# Substitutions in an antibody Fv directed at a TraR/DksA family regulator

The target was a TraR/DksA family transcriptional regulator from Gammaproteobacteria.

Target sequence: MNANDTIREQLQSLAAELQHRLERISAHERHEEGPPSQDFAEQATERENDDVIGALAVDTRHQLGLVRKALERLDAGEYGLCVECGEPIAPARLAALPWAQLCVKCAAQREKR

Starting Fv (chains H: and L:, each numbered sequentially; target residues carry no prefix): VH: EVQLVESGGGLVQPGGSLRLSCAASGFTFDLYAMSWVRQAPGKGLEWVSVIIDEDSPDYADSVKGRFTISRHNSKNTLYLQMNSLRAEDTAVYYCARIDFSDSVWGQGTTVTVSS VL: DIVMTQSPSFLSASVGDRVTITCRASQGISILTLAWYQQKPGKAPKLLIYATALLHSGVPSRFSGSGSGTEFTLTISSLQPEDFATYYCQQLDSEARLTFGQGTKLEIK

Backbone model:
Amino acid sequence: MNANDTIREQLQSLAAELQHRLERISAHERHEEGPPSQDFAEQATERENDDVIGALAVDTRHQLGLVRKALERLDAGEYGLCVECGEPIAPARLAALPWAQLCVKCAAQREKR
Amino acid sequence: EVQLVESGGGLVQPGGSLRLSCAASGFTFDLYAMSWVRQAPGKGLEWVSVIIDEDSPDYADSVKGRFTISRHNSKNTLYLQMNSLRAEDTAVYYCARIDFSDSVWGQGTTVTVSS
Amino acid sequence: DIVMTQSPSFLSASVGDRVTITCRASQGISILTLAWYQQKPGKAPKLLIYATALLHSGVPSRFSGSGSGTEFTLTISSLQPEDFATYYCQQLDSEARLTFGQGTKLEIK
């Protein structure tokens, strides 16, 4: 088993966990009690809870997207190349952050923007 | 088995210098980022520095300008050059390989900065 | 820089208790890079949980983690005598910099 097979297994495990988490968040949303209350104070409270749950789902989908994109790049033979400049991403960076899409230089420039 | 062994700790006066070494074995050293983490007596863990490759060091604000992290990949050795030492730098210094899903730590080496 | 604040700083509990330790980040952080460590006196830290909720190899299933955004929790479902330790949350950012919480000391009655 080579280094890319190990990284693939890590990313696959992460994707499965994030998908599981997203399904639990979605099930929680579907089991929300009835339609929104007609009482104004209760509607505001329910909307705040809905907003928090929605933000968790958006965050989880975003992270799942990063992991799935890395898996797609592994399959396409593009993993480990910076999506901005095309240069190799340092192996030590990928070992620490296997979903990284940018080399250190391009990542730093994007943060300055 | 992966091992990290720190050395070079000791007693030093304020304003002095000390160089820590970390010998790595059991893994392909140049494929990993390496970190220094310290722990003052009775206190929590504090990140000090990381080096991704020879050209990508980074430092905590508390040590920036005074400490220099480096690595010699063919010797499997990580270094921390500590200059202008202060009493608050007194700590156990750990060498660590820290990734998102795994970590390996040495036993630590003690640095005491005192008159 | 991101500040990680744990609560409580000190916790005393009995064997068999369920305990929860909270970590709050000063700004939103990725669930992929949040980890929990256990440290016993005189020893180096040991990784328990990575990516918010994934158990590191050999960690008992009584340990679990959850959270997102700015709030994360470590839970021990049934406290054992060997769980006496200090616990740290840790964040690894996109530049491979680390941030630790201040720690939570757990004592067993």

All structures and binding changes were computed by a predictive model, not measured.

## Step 1: H:L31W

The substitution H:L31W worsened predicted binding relative to the starting design. In CDR-H1, the leucine had rested on P91, whereas the tryptophan lay against A3. H:D99 lost its packing on A95 and A96, and H:F100 its backbone hydrogen bond to A96, suggesting that the bulky ring unsettled neighbouring CDR-H3. The starting design remained the current lead.

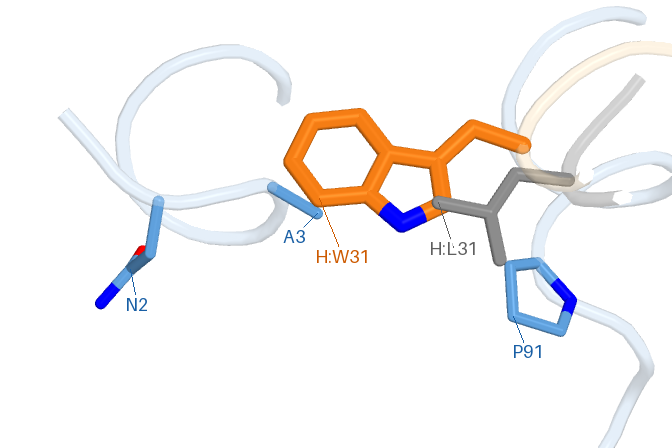
H:L31W near N2, A3 and P91, with the old side chain gray, the new one orange and target residues blue. In every panel, a dashed line is a polar contact in that particular model; the text goes by what most predictions agree on, which may be fewer bonds.

## Step 2: H:L31Y, L:L32G and L:A51G

With H:L31Y, L:L32G and L:A51G, modelled engagement of the target waned. The tyrosine kept the P91 contact, and L:A51 had only grazed L14. In CDR-L1, however, L:L32 had packed against L14, L18, Q63, V67 and W99, a largely hydrophobic patch that glycine could not fill. That vacancy was a plausible cause, though it was not tested alone.

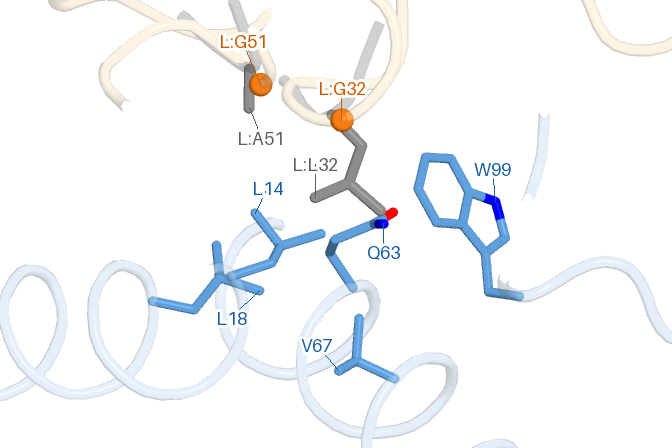
L:L32G and L:A51G with L14, L18, Q63, V67 and W99.

## Step 3: L:A96L

For the L:A96L variant, the predicted strength of binding grew. The CDR-L3 alanine had scarcely reached L97, whereas leucine packed against R93, A96 and L97, probably filling spare space with nonpolar surface. H:I52 and L:E95 also gained contact with V104. This variant became the current lead.

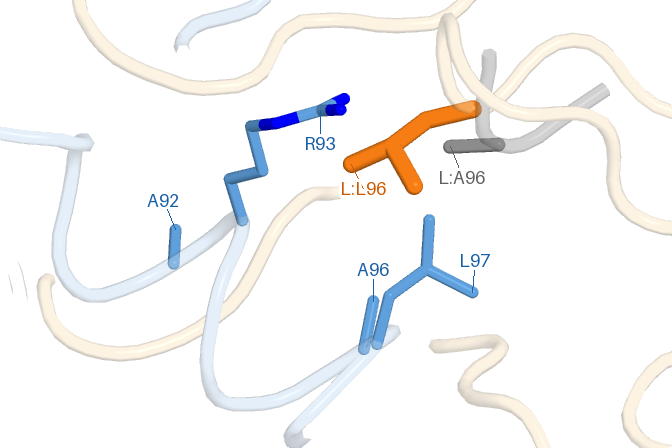
L:A96L with A92, R93, A96 and L97.

## Step 4: H:F100L

With H:F100L, predicted affinity decreased relative to the current lead. The CDR-H3 phenylalanine had spanned L14, P98 and W99 while its backbone hydrogen-bonded to A96. Leucine retained only P98 and W99, and apparently covered this hydrophobic surface less fully than the ring.

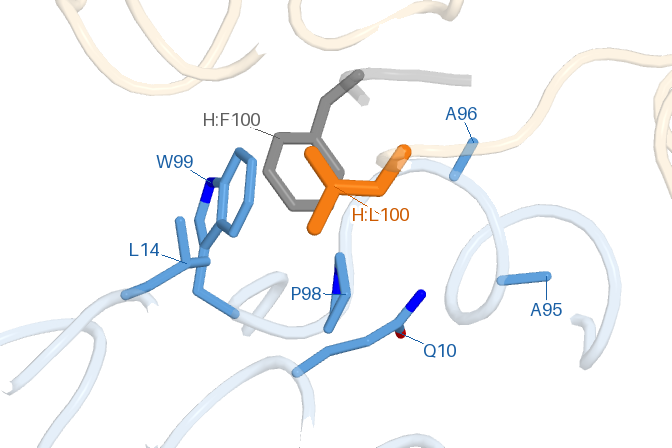
H:F100L with L14, A96, P98 and W99.

## Step 5: H:I98T, H:F100L and L:S94N

Judged against the current lead, H:I98T, H:F100L and L:S94N together left predicted binding about the same. H:T98, like the isoleucine, only brushed A96. H:L100 again missed L14, but now made a backbone hydrogen bond to A95, while L:N94 added a hydrogen bond to R93. These gains may have offset the missing ring. None of the three was carried forward.

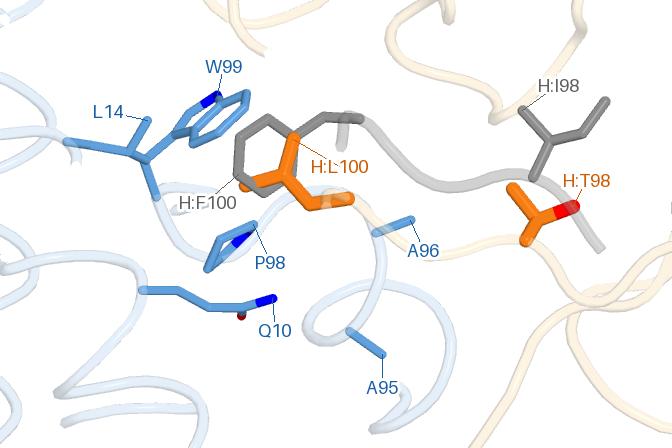
H:F100L and H:I98T with L14, A95, A96, P98 and W99.

## Step 6: H:Y32T, H:A33M and H:D99V

The combination H:Y32T, H:A33M and H:D99V made predicted binding far worse. Threonine gave up the tyrosine's packing on A95. Methionine reached A96, and valine lay on A95 where aspartate had lain on A96. Meanwhile H:I52 in CDR-H2 lost A92, R93 and V104, perhaps because the longer side chain at H:33 held it away.

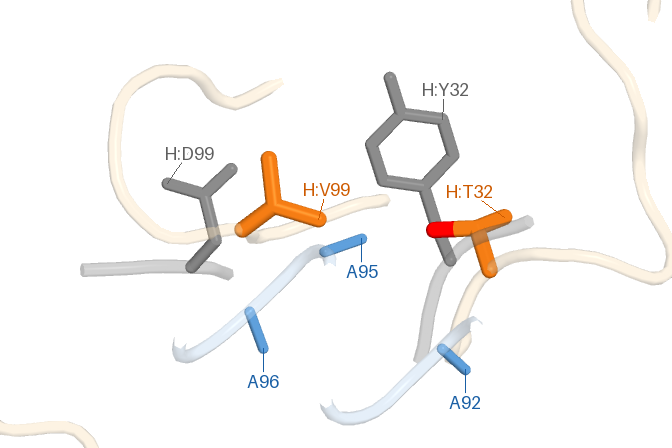
H:D99V and H:Y32T with A92, A95 and A96.

## Step 7: H:F100I

Modelled engagement by the H:F100I variant fell sharply. Like leucine in step 4, isoleucine kept P98 and W99 but lost L14 and the backbone bond to A96. Hydrophobicity alone seemed insufficient here, and branching close to the backbone may have made isoleucine the poorer fit.

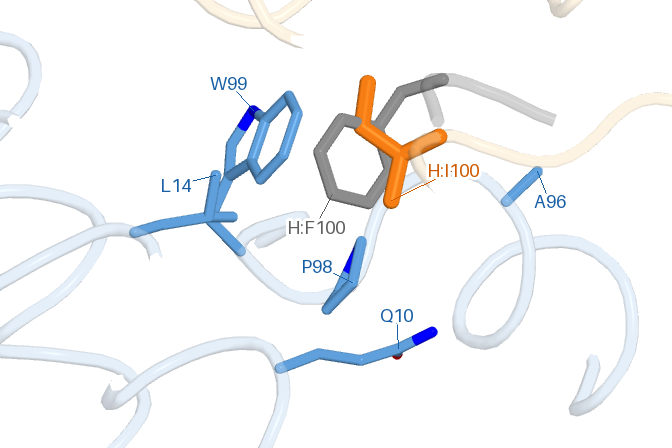
H:F100I with L14, A96, P98 and W99.

## Step 8: H:Y32D, H:A33D and L:T33S

For the variant carrying H:Y32D, H:A33D and L:T33S, predicted binding strength shrank greatly. The model could not place this Fv reliably, so its contacts could not be read. The original residues had met A95, A92 and W99, respectively, and two carboxylates would be expected to suit that alanine-rich surface poorly.

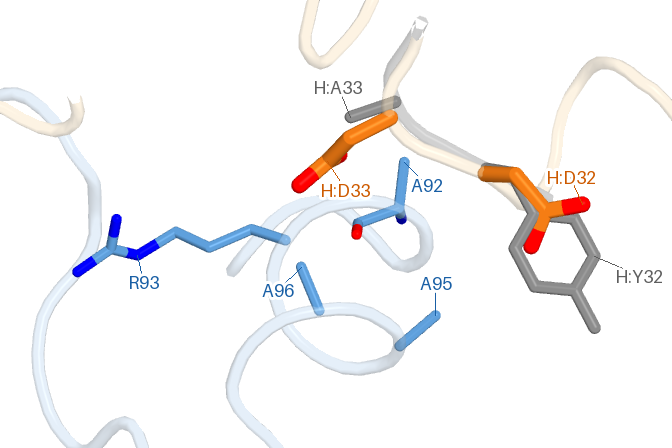
H:Y32D and H:A33D, laid onto the earlier design's pose, with A92, R93, A95 and A96.

## Step 9: L:S94E

With L:S94E, predicted affinity increased over the current lead. Serine had hydrogen-bonded to E111 and, through the backbone, to R93. Glutamate gave up the first bond, kept the second and added a salt bridge to R93. This charge pairing probably explained the gain, and the variant became the current lead.

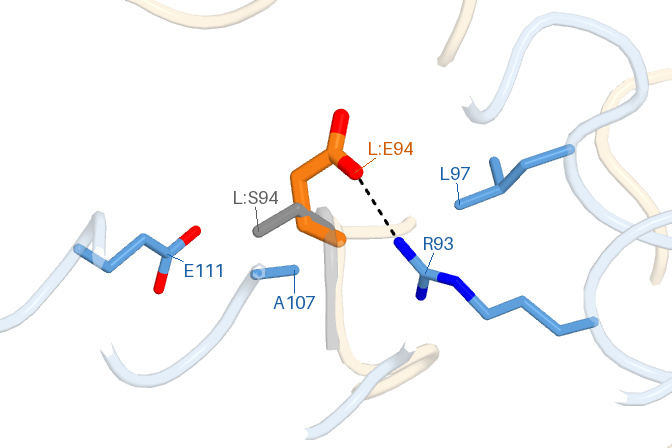
L:S94E with R93, L97, A107 and E111.

## Step 10: H:A33H

Judged against the current lead, H:A33H conferred greatly diminished binding in the model. Alanine had lightly touched A92, and histidine lightly touched A92 and A96, so the contacts did not explain the loss. Together with steps 6 and 8, the result suggested little room for a larger side chain.

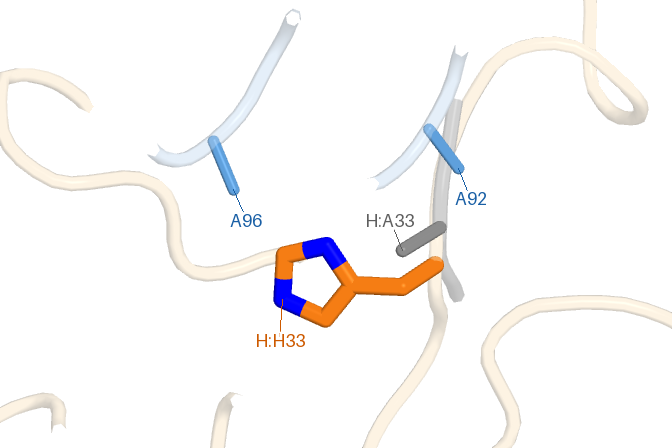
H:A33H with A92 and A96.

## Step 11: H:A33L, L:S30H and L:L54M

The set H:A33L, L:S30H and L:L54M worsened predicted binding severely. L:H30 packed against and hydrogen-bonded to Q63, which serine had only grazed, and L:M54 kept the leucine's contact with E17. H:L33 reached A96, but H:I52 lost R93 and H:D99 lost A96. Given step 10, enlargement of H:A33 was the likeliest cause.

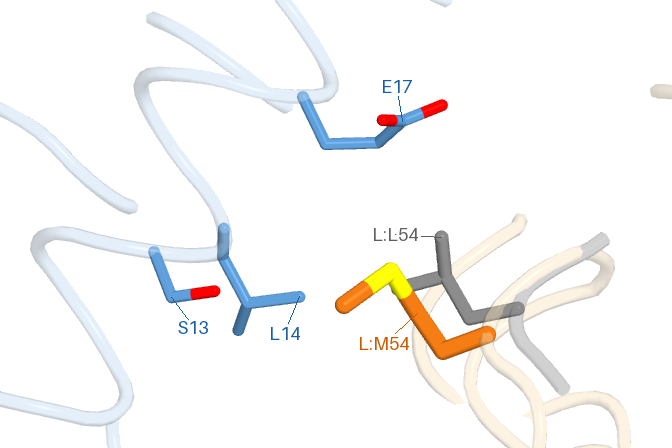
L:L54M with S13, L14 and E17.

## Step 12: H:D99G

Modelled engagement by the H:D99G variant persisted essentially unchanged. Glycine largely surrendered the aspartate's packing on A95 and A96, while H:F100 gained Q10 and moved its backbone bond from A96 to A95. The aspartate side chain therefore seemed dispensable, although the current lead retained it.

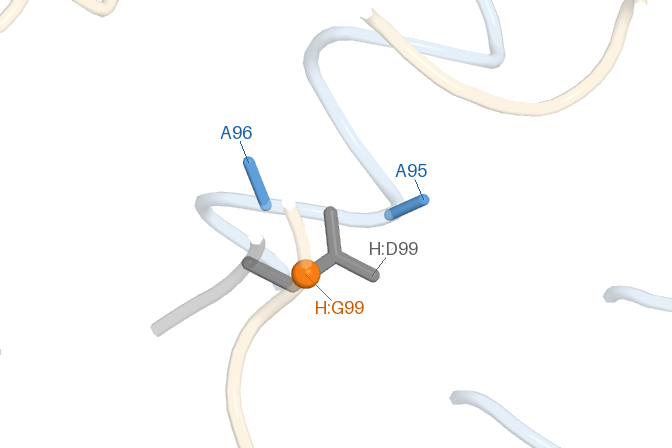
H:D99G with A95 and A96.

## Step 13: H:L31N, L:I31E and L:E95L

For the variant with H:L31N, L:I31E and L:E95L, predicted binding grew stronger. H:N31 stayed peripheral, as the leucine had been. L:E31 traded packing on Q63 for a salt bridge to R21 and a hydrogen bond to T60. L:E95 had packed on V104 and A108 with its charge close to E111. Leucine removed that pairing of like charges and packed on A107, A108 and E111.

L:R97 also formed a salt bridge with E111, although the acidic L:D93 now lay nearby. Either light-chain substitution could have helped, but neither was isolated. All three entered the current lead.

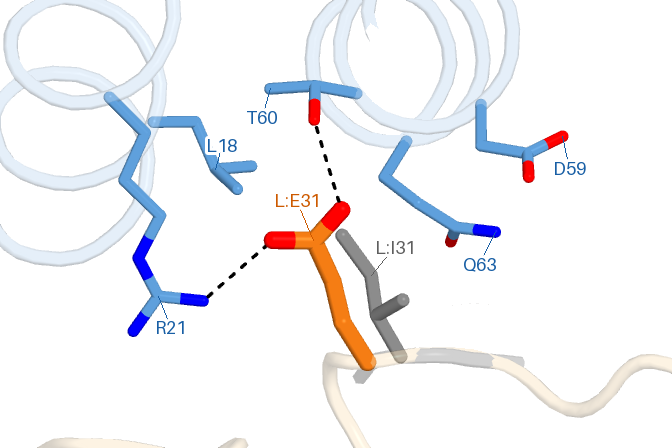
L:I31E with L18, R21, D59, T60 and Q63.

## Step 14: L:L92I

With L:L92I, predicted affinity roughly matched the current lead. Leucine had packed on L97, which isoleucine only skimmed, suggesting that close packing here contributed little. Leucine was kept.

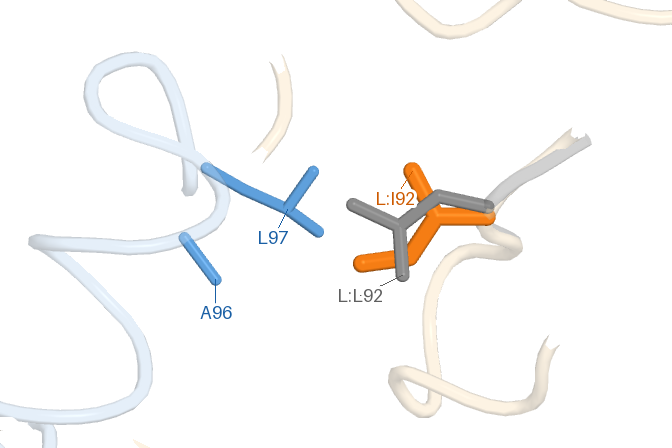
L:L92I with A96 and L97.

## Step 15: L:T33F, L:T52E and L:L54F

Judged against the current lead, L:T33F, L:T52E and L:L54F conferred diminished predicted binding. Each added contacts: L:F33 reached L97 as well as W99, L:E52 formed a salt bridge with R21, and L:F54 extended from E17 to S13 and L14. However, L:E31 lost T60, L:L32 lost L18, and L:A51 lost its backbone bond to R21. The larger residues may have displaced better-fitting neighbours.

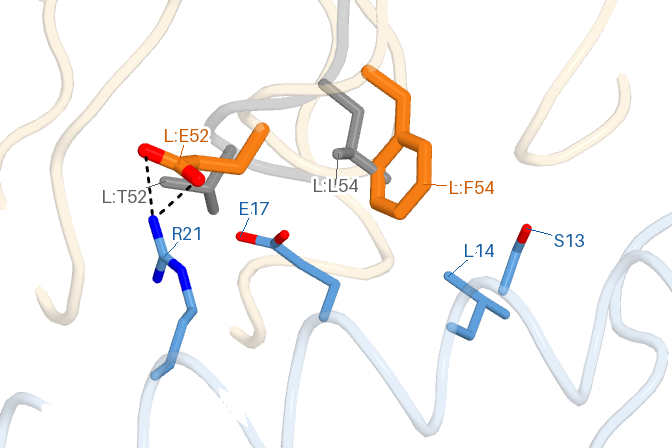
L:L54F and L:T52E with S13, L14, E17 and R21.

## Step 16: L:L32M

On substitution of L:L32M, predicted binding held about level. Methionine preserved the packing on L14, L18, Q63 and W99 and added V67. Unlike glycine, either nonpolar side chain appeared able to fill the patch. Leucine stayed in the current lead.

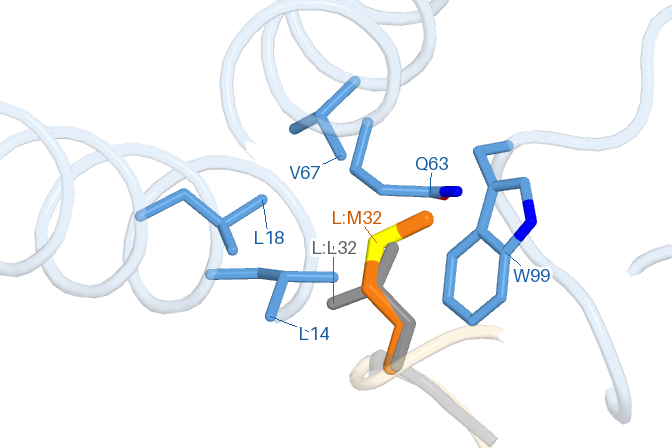
L:L32M with L14, L18, Q63, V67 and W99.

## The resulting design

The best design came from step 13 and carried H:L31N, L:I31E, L:S94E, L:E95L and L:A96L. It was predicted to bind far better than the starting Fv, with a confidently modelled interface.

Final sequence: VH: EVQLVESGGGLVQPGGSLRLSCAASGFTFDNYAMSWVRQAPGKGLEWVSVIIDEDSPDYADSVKGRFTISRHNSKNTLYLQMNSLRAEDTAVYYCARIDFSDSVWGQGTTVTVSS VL: DIVMTQSPSFLSASVGDRVTITCRASQGISELTLAWYQQKPGKAPKLLIYATALLHSGVPSRFSGSGSGTEFTLTISSLQPEDFATYYCQQLDELLRLTFGQGTKLEIK

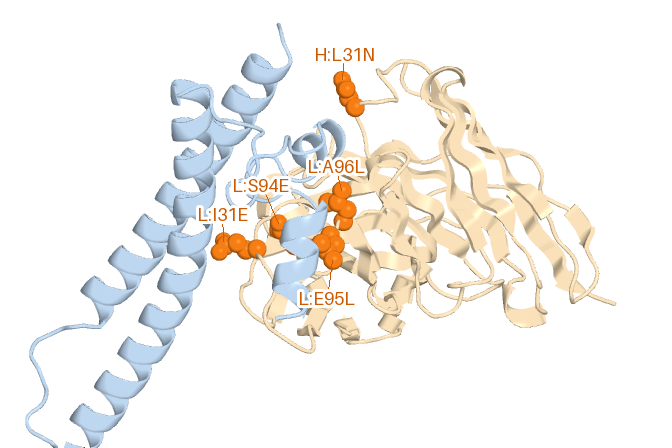
The whole final complex, with the target pale blue, the binder pale orange and side chains that differ from the start as orange spheres.

## What the target wants from a binder

The predictions favored a hydrophobic centre: phenylalanine at H:100 against L14, P98 and W99, leucine or methionine at L:32 against L14, L18 and W99, and leucine at L:96 against A96 and L97. Around it, they favored complementary charge, most clearly glutamate at L:94 beside R93. Glutamate at L:31 beside R21 and leucine at L:95 beside E111 were supported only as part of a combination.

Alanine was favored at H:33, where every variant with a larger residue fared far worse, and H:Y32 was never replaced without loss, though never replaced alone. The predictions also argued against large aromatics at H:31, aliphatic replacements for H:F100 on their own, glycine at L:32, and adding bulk to CDR-L1 and CDR-L2 together at the expense of existing contacts.